The starting design is a 116-residue nanobody modelled against alkylmercury lyase from Sinomonas, which it meets with all three CDRs and part of its framework. The structures here are computed rather than measured, so every effect on binding is a prediction.

Target sequence: MRFPPTIHVLYIEDCPNWEGALRLARDAAWSAGAAEVDVLATEVSTPQQAAQLGFAGSPTILVAGRDPFPGVRSPALKCRVFQTSGGPSGLPDRGQLVQAIRTAIAA

Starting nanobody: EVQLVESGGGLVQAGGSLRLSCAASGSITNVLGMGWYRQAPGKQRVVVASITSGGSTKYSNSVKGRFTISRDNAKNTVYLQMNSLKPEDTAVYYCWLQELNEPRYWGQGTQVTVSS

Folding the sequences together gives this model.
């Protein structure tokens, strides 16, 4: 059975990249051929919530419940650095996110 | 292992109301969100409404103002209050639940039929 995957963006408002992460996720979903994908944002307020949701720094982008990017899960409420082809960044590579979404659609 | 059981579907006249329920049971630990999809005969499954573990909601444009999603976190149950029903709302409604690092779970669906 093929339901469109859901993308969850976990963030803290103080880190500046969360709106960019939402735009990136929507764009990547469109590029992956999944215009019906639900992109949901959840603000993380406590270290307990961070642990329960699999937060790995802001933003955390979960594709079908899984974080496709390397990193250590941490309950600390901090900004995330992604290792990208262009070096460290506050957002992940667009192409890697598109591929993660394509994989989730095929599953 | 999670099981989802939908209830509340049925036949209703246009303009009427129905309330769908979906109860999740089993080993439930790290819920990211729950929601509803629907599929009319011969059509693709489409999003109806979603709710996150933090209580944020999202609705498709076709149901905004008529449908309300809500959640009982203690019981891992999600509800869909459907008011002002139209024949175009006729579909099988599927509940879903997403956990951290788990496949998406969904129910078997409940039929909603809106007669004119």
């Amino acid at each position: 059975m093929r339901f469109p995957p859901t993308i969850h963006v976990l963030y803290i408002e103080d880190c500046p990249n969360w709106e960019g992460a939402l735009r990136l996720a929507r764009d990547a979903a469109w590029s992956a051929g999944a215009a019906e994908v639900d992109v949901l944002a959840t603000e993380v307020s406590t270290p307990q919530q961070a642990a329960q949701l699999g937060f790995a720094g802001s933003p955390t982008i979960l594709v079908a419940g899984r974080d496709p990017f390397p990193g250590v899960r941490s309950p600390a409420l901090k900004c995330r650095v992604f290792q990208t082809s262009g070096g460290p960044s506050g957002l992940p590579d667009r192409g890697q996110l598109v591929q993660a979404i394509r994989t989730a659609i095929a599953a | 292992e999670v099981q989802l059981v939908e209830s509340g579907g049925g036949l209703v006249q246009a303009g009427g109301s129905l309330r769908l329920s979906c109860a999740a049971s089993g080993s439930i630990t790290n819920v990211l969100g729950m929601g509803w999809y629907r599929q009319a005969p011969g059509k693709q499954r489409v999003v109806v409404a979603s709710i996150t573990s933090g209580g944020s909601t999202k609705y498709s444009n076709s149901v905004k103002g008529r449908f309300t999603i809500s959640r009982d976190n203690a019981k891992n149950t999600v509800y869909l209050q459907m008011n002002s029903l139209k024949p175009e709302d006729t579909a099988v409604y599927y509940c879903w639940l997403q956990e951290l690092n788990e496949p998406r779970y969904w129910g078997q669906g409940t039929q909603v039929t809106v007669s004119s």

Numbering runs sequentially along each chain, without an antibody scheme. In CDR1, L32 rests against target H8, L53 and L62. CDR2 covers target D38 and L40, while CDR3 lies along target L53, G54 and the loop from A64 to R66. Framework residues R45, Y94 and W106 gather around F3, near the target's N-terminus. Each mutant is made from, and compared with, the best nanobody so far, called the reference.

## E99->L

E99 in CDR3 only grazes target G65. Replacing it with leucine is predicted to strengthen binding, and the mutant becomes the reference. Leucine makes the same marginal contact, so the contacts do not explain the gain.

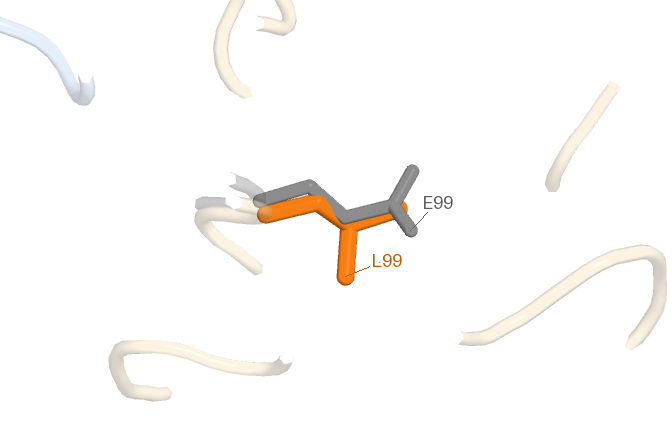
Close-up of E99->L, old side chain gray and new orange, with no target residue (blue in other close-ups) near enough to be drawn. Each close-up shows one of several predicted models, with close polar atoms joined by dashes; the discussion ignores those that don't recur across predictions.

## K58->L

K58 in CDR2 forms a salt bridge with target D38, hydrogen-bonds to the backbone of target V39 and leans on target L40, with the like charge of target R26 nearby. Leucine is predicted to weaken binding greatly, and the reference stands. The mutant cannot be placed reliably, perhaps because leucine gives up the polar interactions and offers too little surface in return.

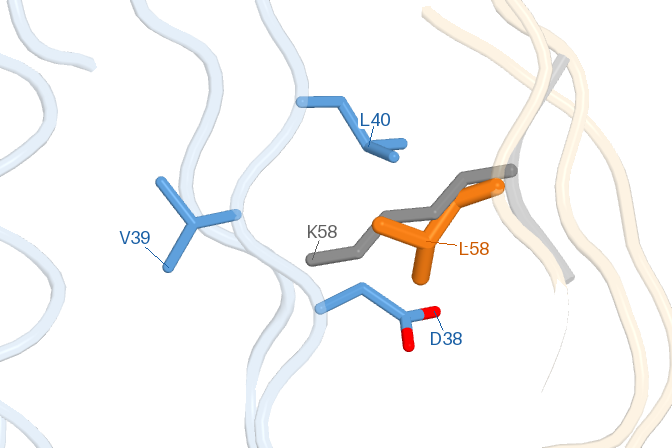
K58->L beside target D38, V39 and L40.

## K58->W

The same lysine, paired with target D38 and close to target R26, now becomes tryptophan. This is predicted to be beneficial, and W58 joins L99 in the reference.

The indole spreads over target E36, V37, D38 and L40. Elsewhere, binder R45 and S56 gain hydrogen bonds to the backbones of target R2 and A41, respectively, and binder N61 gains a backbone hydrogen bond to target E36. Broad packing probably repays the lost salt bridge. Relief of charge repulsion is unlikely to be enough, since leucine removes the charge too.

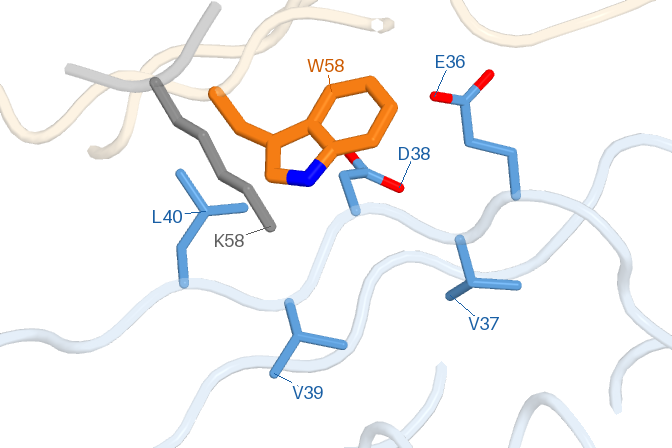
K58->W along the target stretch from E36 to L40.

## E102->N

E102 in CDR3 brushes target A64 and R66. Asparagine here is predicted to weaken binding and is not kept. It no longer reaches R66, and binder R45 loses contact with target M1, although binder N30 gains a hydrogen bond to the backbone of target Q52. Either the lost charge or the shorter reach could be responsible.

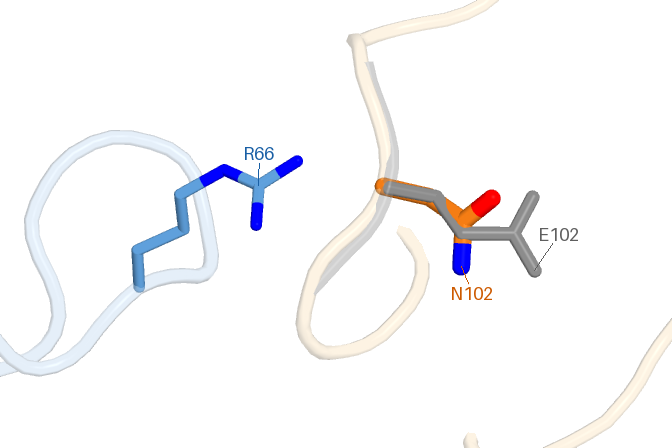
E102->N near target R66.

## E102->Q

Glutamine removes the same charge beside target A64 and R66 while preserving glutamate's length. The mutation is predicted to be neutral, so E102 stays. Both light contacts survive, and binder N30 again bonds to target Q52. Set against asparagine, this suggests that reach matters more than charge here.

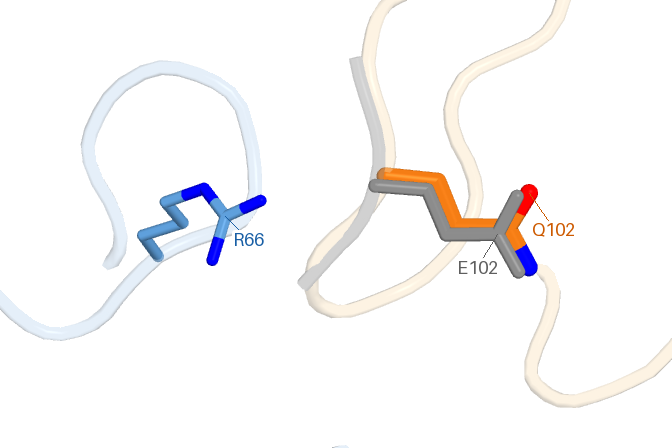
E102->Q near target R66.

## W58->H

Histidine puts a smaller, more polar ring where W58 covers target E36, V37, D38 and L40. The change is predicted to be deleterious, and tryptophan remains.

H58 hydrogen-bonds to D38 and still meets L40, but gives up E36 and V37. Binder N61 loses its bond to target E36, and binder W96 and Q98 lose their packing against target T6 and A64, respectively. A polar link to D38 apparently cannot replace the breadth of the indole.

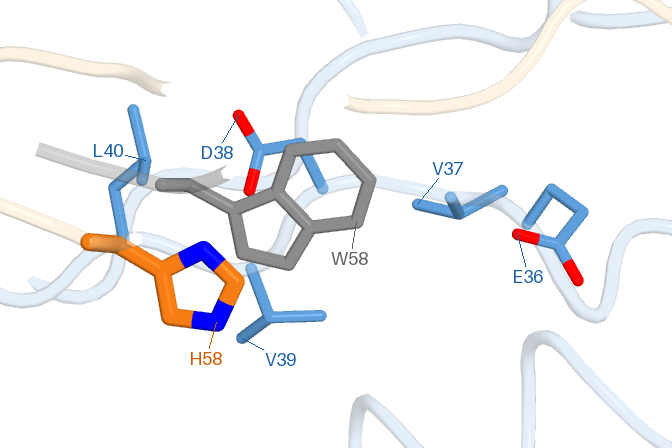
W58->H with target residues E36 to L40.

## S56->G

S56 in CDR2 hydrogen-bonds to the backbone of target A41. With glycine, predicted binding is essentially unchanged, and the reference keeps serine. The bond disappears, leaving a faint contact with target L40, and binder R45 loses its links to target M1 and R2. These interactions seem to contribute little.

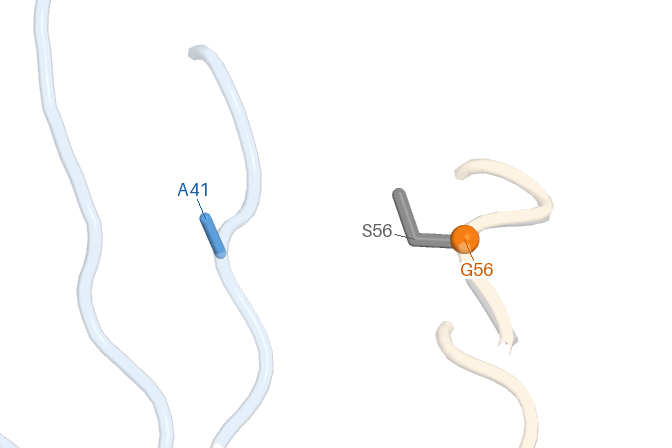
S56->G next to target A41.

## Q98->T

Q98 in CDR3 lies against target A64 and G65 and hydrogen-bonds to the A64 backbone. Threonine is predicted to be strongly deleterious and is dropped. No dependable binding geometry emerges. Although polar, threonine is probably too short to reach the same backbone group.

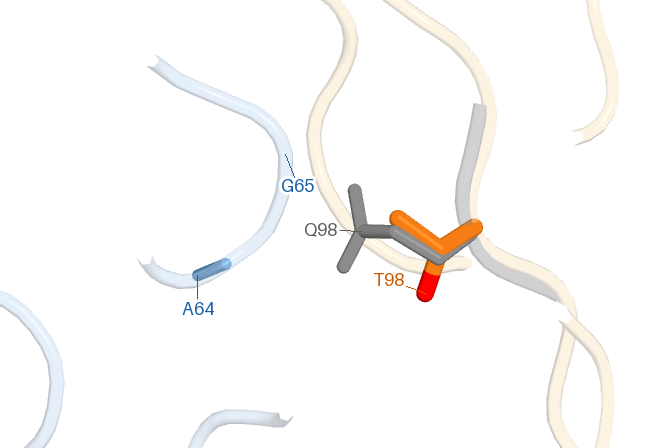
Q98->T overlaid on the reference pose, with target A64 and G65.

## L32->R

L32 in CDR1 nestles among target H8, L53, L62 and G65. Putting arginine there is predicted to weaken binding sharply, so leucine is retained. The mutant's placement is uncertain, but a long, charged side chain would plausibly crowd this largely nonpolar patch and be costly to strip of water.

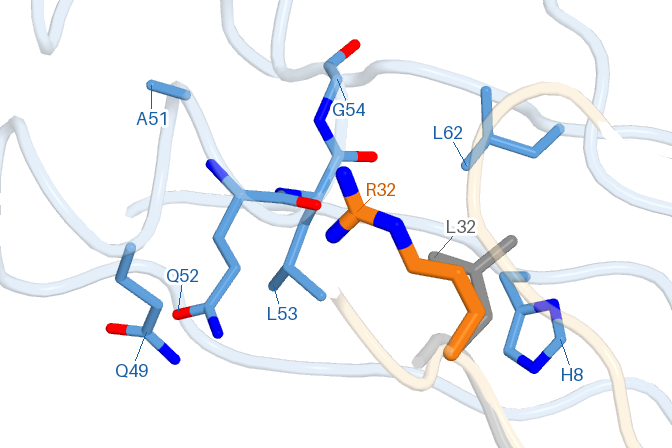
L32->R overlaid on the reference pose, among target residues including H8, Q52, L53 and L62.

## T52->L

T52 in CDR2 sits against target L40. A leucine in its place is predicted to be highly deleterious, leaving the reference as it is. There is no trustworthy model of the new contacts. My reading is steric: binder S50 and W58 also touch L40 and may leave no room for a larger neighbour, however hydrophobic.

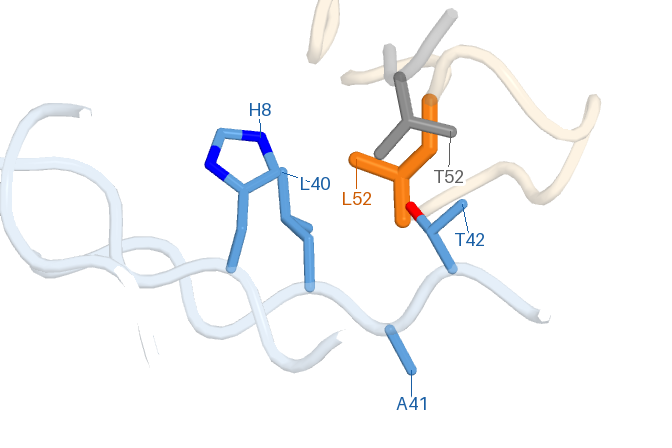
T52->L with target H8, L40, A41 and T42.

## T57->S

T57 in CDR2 has only glancing contact with target L40. Trimming it to serine is predicted to be neutral and is not carried forward. The light contact persists, though binder R45 loses its hydrogen bond to target R2. The threonine methyl group appears dispensable.

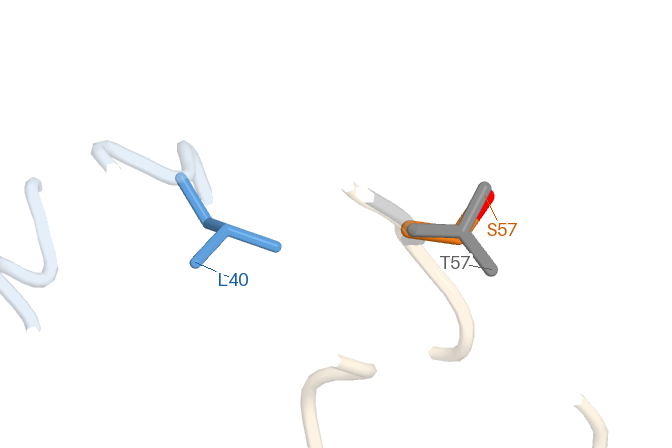
T57->S beside target L40.

## L100->P

L100 in CDR3 presses against target L53 and G54. Proline leaves predicted binding about where it was, and the reference retains leucine. The ring keeps the contact with L53 but not G54, while binder L32 parts from target G65 and binder R45 loses its bond to target R2. A compact nonpolar contact with L53 may be sufficient, and the loop seems to accept proline's restricted backbone.

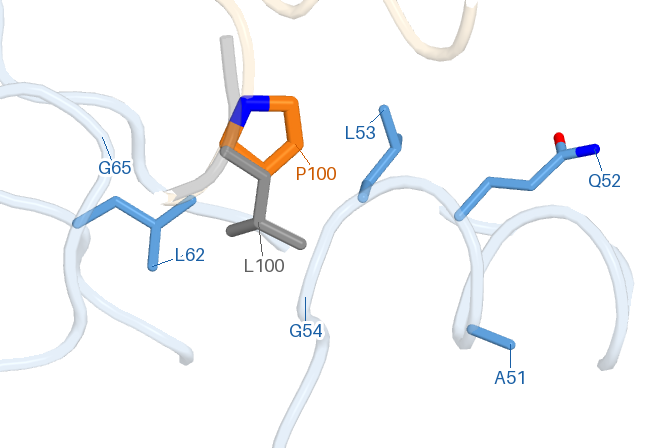
L100->P among target residues including L53, G54 and G65.

## T29->S

T29 in CDR1 makes no lasting contact with the target. Serine is predicted to have no appreciable effect and is not adopted. It makes no stable contact either, as suits a position outside the interface. Binder R45 loses its bond to target R2 and binder W106 its contact with target F3, at no apparent cost.

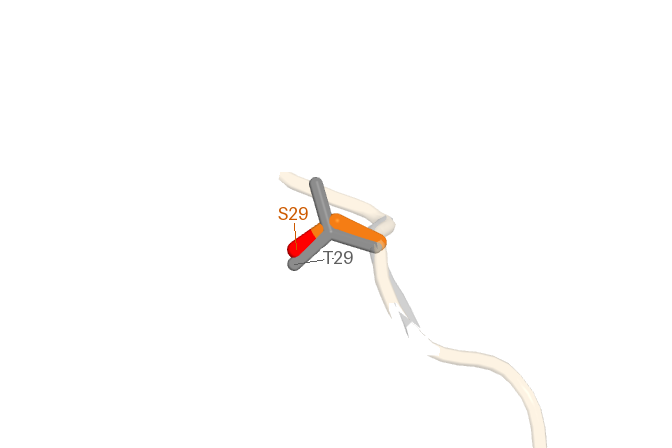
T29->S, with no target residue near enough to be drawn.

## Q98->R

Arginine offers a longer, charged hydrogen-bond donor where Q98 meets target A64 and G65. It is predicted to weaken binding severely, and glutamine stays. The complex has no well-defined arrangement. Ample reach is evidently not enough, and the guanidinium group may be too bulky or sit poorly near target R66.

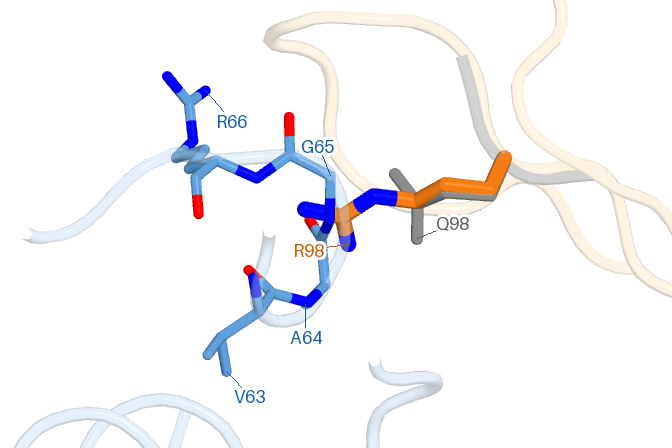
Q98->R overlaid on the reference pose, with target V63 to R66.

## N101->T

N101 in CDR3 makes a main-chain to main-chain hydrogen bond with target G65 and a backbone hydrogen bond to target R66. Changing it to threonine is predicted to be very deleterious, so the reference holds. The mutant cannot be positioned with confidence. Backbone bonds can still depend on the side chain: asparagine tolerates turn conformations that beta-branched threonine resists, so the loop may change shape.

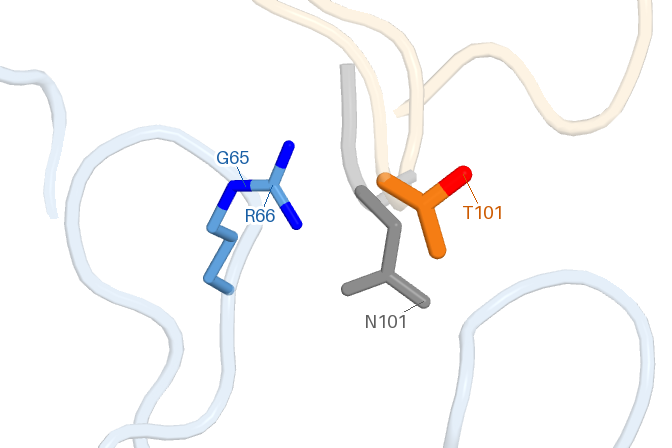
N101->T overlaid on the reference pose, with target G65 and R66.

## L100->G

Glycine removes the side chain that L100 lays against target L53 and G54. Binding is predicted to weaken greatly, and the mutation is discarded. No convincing pose remains to inspect. Since proline is tolerated, the likely cause is loss of the nonpolar contact with L53, added loop flexibility, or both.

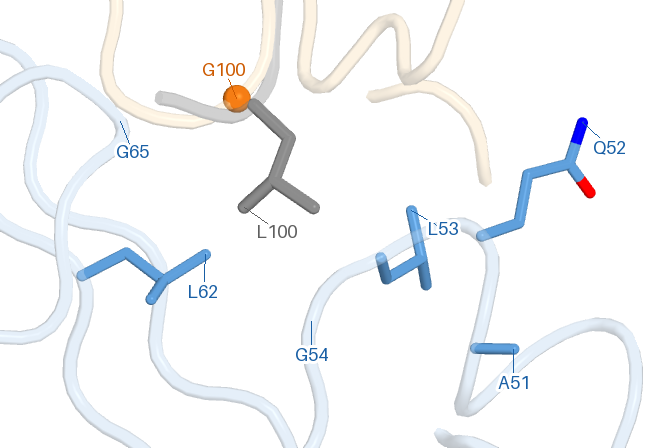
L100->G overlaid on the reference pose, near target residues including L53 and G54.

## R104->T

In the current reference, R104 of CDR3 rests against target F3. The prediction for threonine is neutral, and arginine is kept. T104 has no persistent target contact, and binder R45 lets go of target M1 and R2. The arginine's contact may be redundant because framework residues also surround F3.

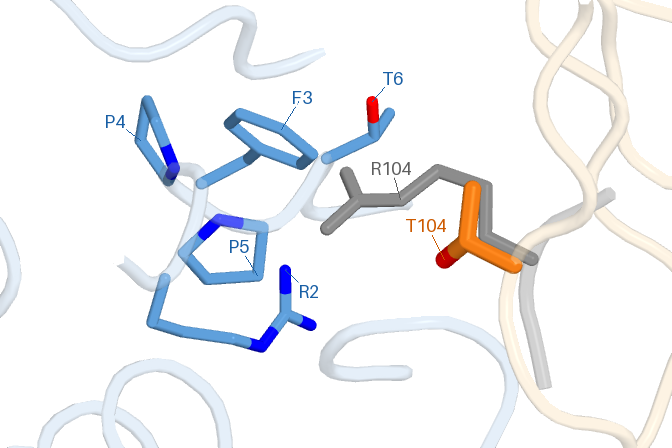
R104->T with target residues R2 to T6.

## Q98->G

Here Q98 loses the whole side chain that lies along target A64 and G65. Glycine is predicted to be strongly deleterious and is not retained. As with threonine and arginine, the binding mode is unresolved. Together these mutants suggest that the site needs glutamine's particular combination of length and a neutral amide.

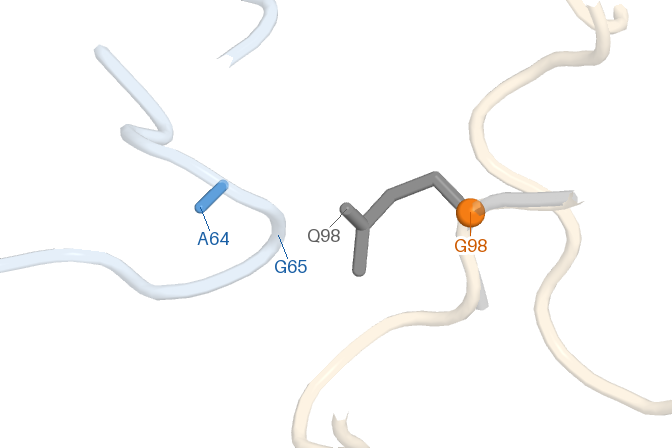
Q98->G overlaid on the reference pose, with target A64 and G65.

## L32->Q

Glutamine brings an uncharged polar group to the place L32 occupies among target H8, L53, L62 and G65. It is predicted to weaken binding, though less than arginine, and leucine stays.

Q32 still touches H8 and hydrogen-bonds to it and to the L53 backbone, but loses the packing against L53, L62 and G65. Binder V47 gains contact with target E36, and binder Q98 a hydrogen bond to target T6. Meanwhile, binder W58 comes off target L40, and binder R45 off target M1 and R2. The new bonds apparently fail to repay the lost hydrophobic packing.

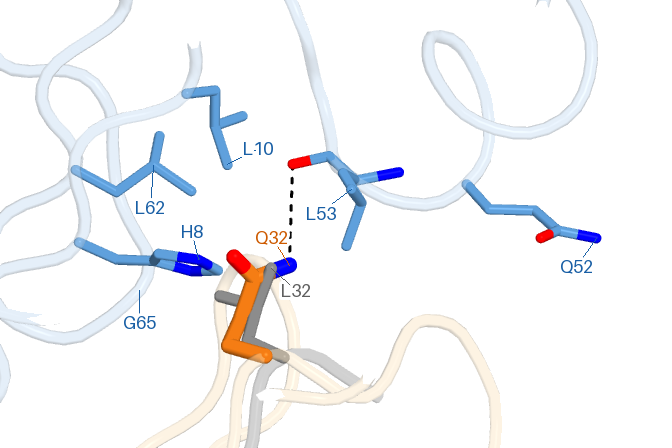
L32->Q among target residues including H8, L53, L62 and G65.

## The final design and its target

The best design overall carries E99->L/K58->W. It is predicted to bind far more strongly than the starting nanobody, and its interface is modelled with confidence.

Final nanobody: EVQLVESGGGLVQAGGSLRLSCAASGSITNVLGMGWYRQAPGKQRVVVASITSGGSTWYSNSVKGRFTISRDNAKNTVYLQMNSLKPEDTAVYYCWLQLLNEPRYWGQGTQVTVSS

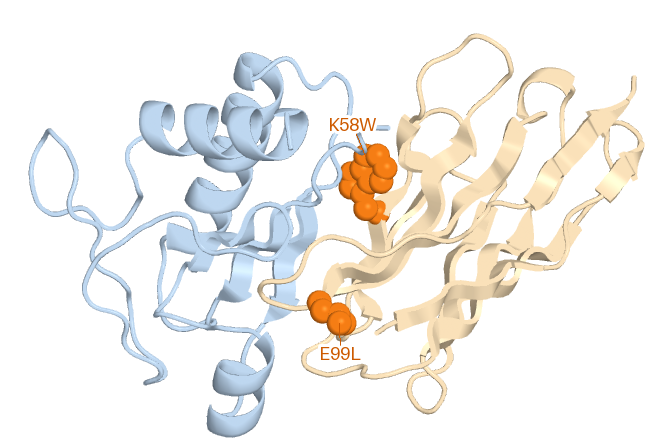
The whole final complex, target pale blue and binder pale orange, with the side chains from E99->L/K58->W as orange spheres.

The predictions favor a binder that pairs well-fitted nonpolar packing with hydrogen bonds to the target's backbone. Binder position 58 does best with a broad aromatic, tryptophan, across target E36 to D38 and L40, alongside a small threonine at binder position 52. Position 32 prefers leucine against target H8, L53 and L62. In CDR3, Q98 and N101 hold the target's A64 to R66 loop, and position 100 needs a nonpolar side chain, leucine or proline, against target L53. Leucine is also favored over glutamate at 99, for reasons the contacts leave open.

Binder positions 29, 56, 57 and 104 tolerate the smaller residues tried, and 102 accepts losing its charge provided it keeps its length. The predictions argue against leucine or histidine at 58, polarity or charge at 32, extra bulk at 52, glycine at 100, threonine at 101 and replacing the glutamine at 98.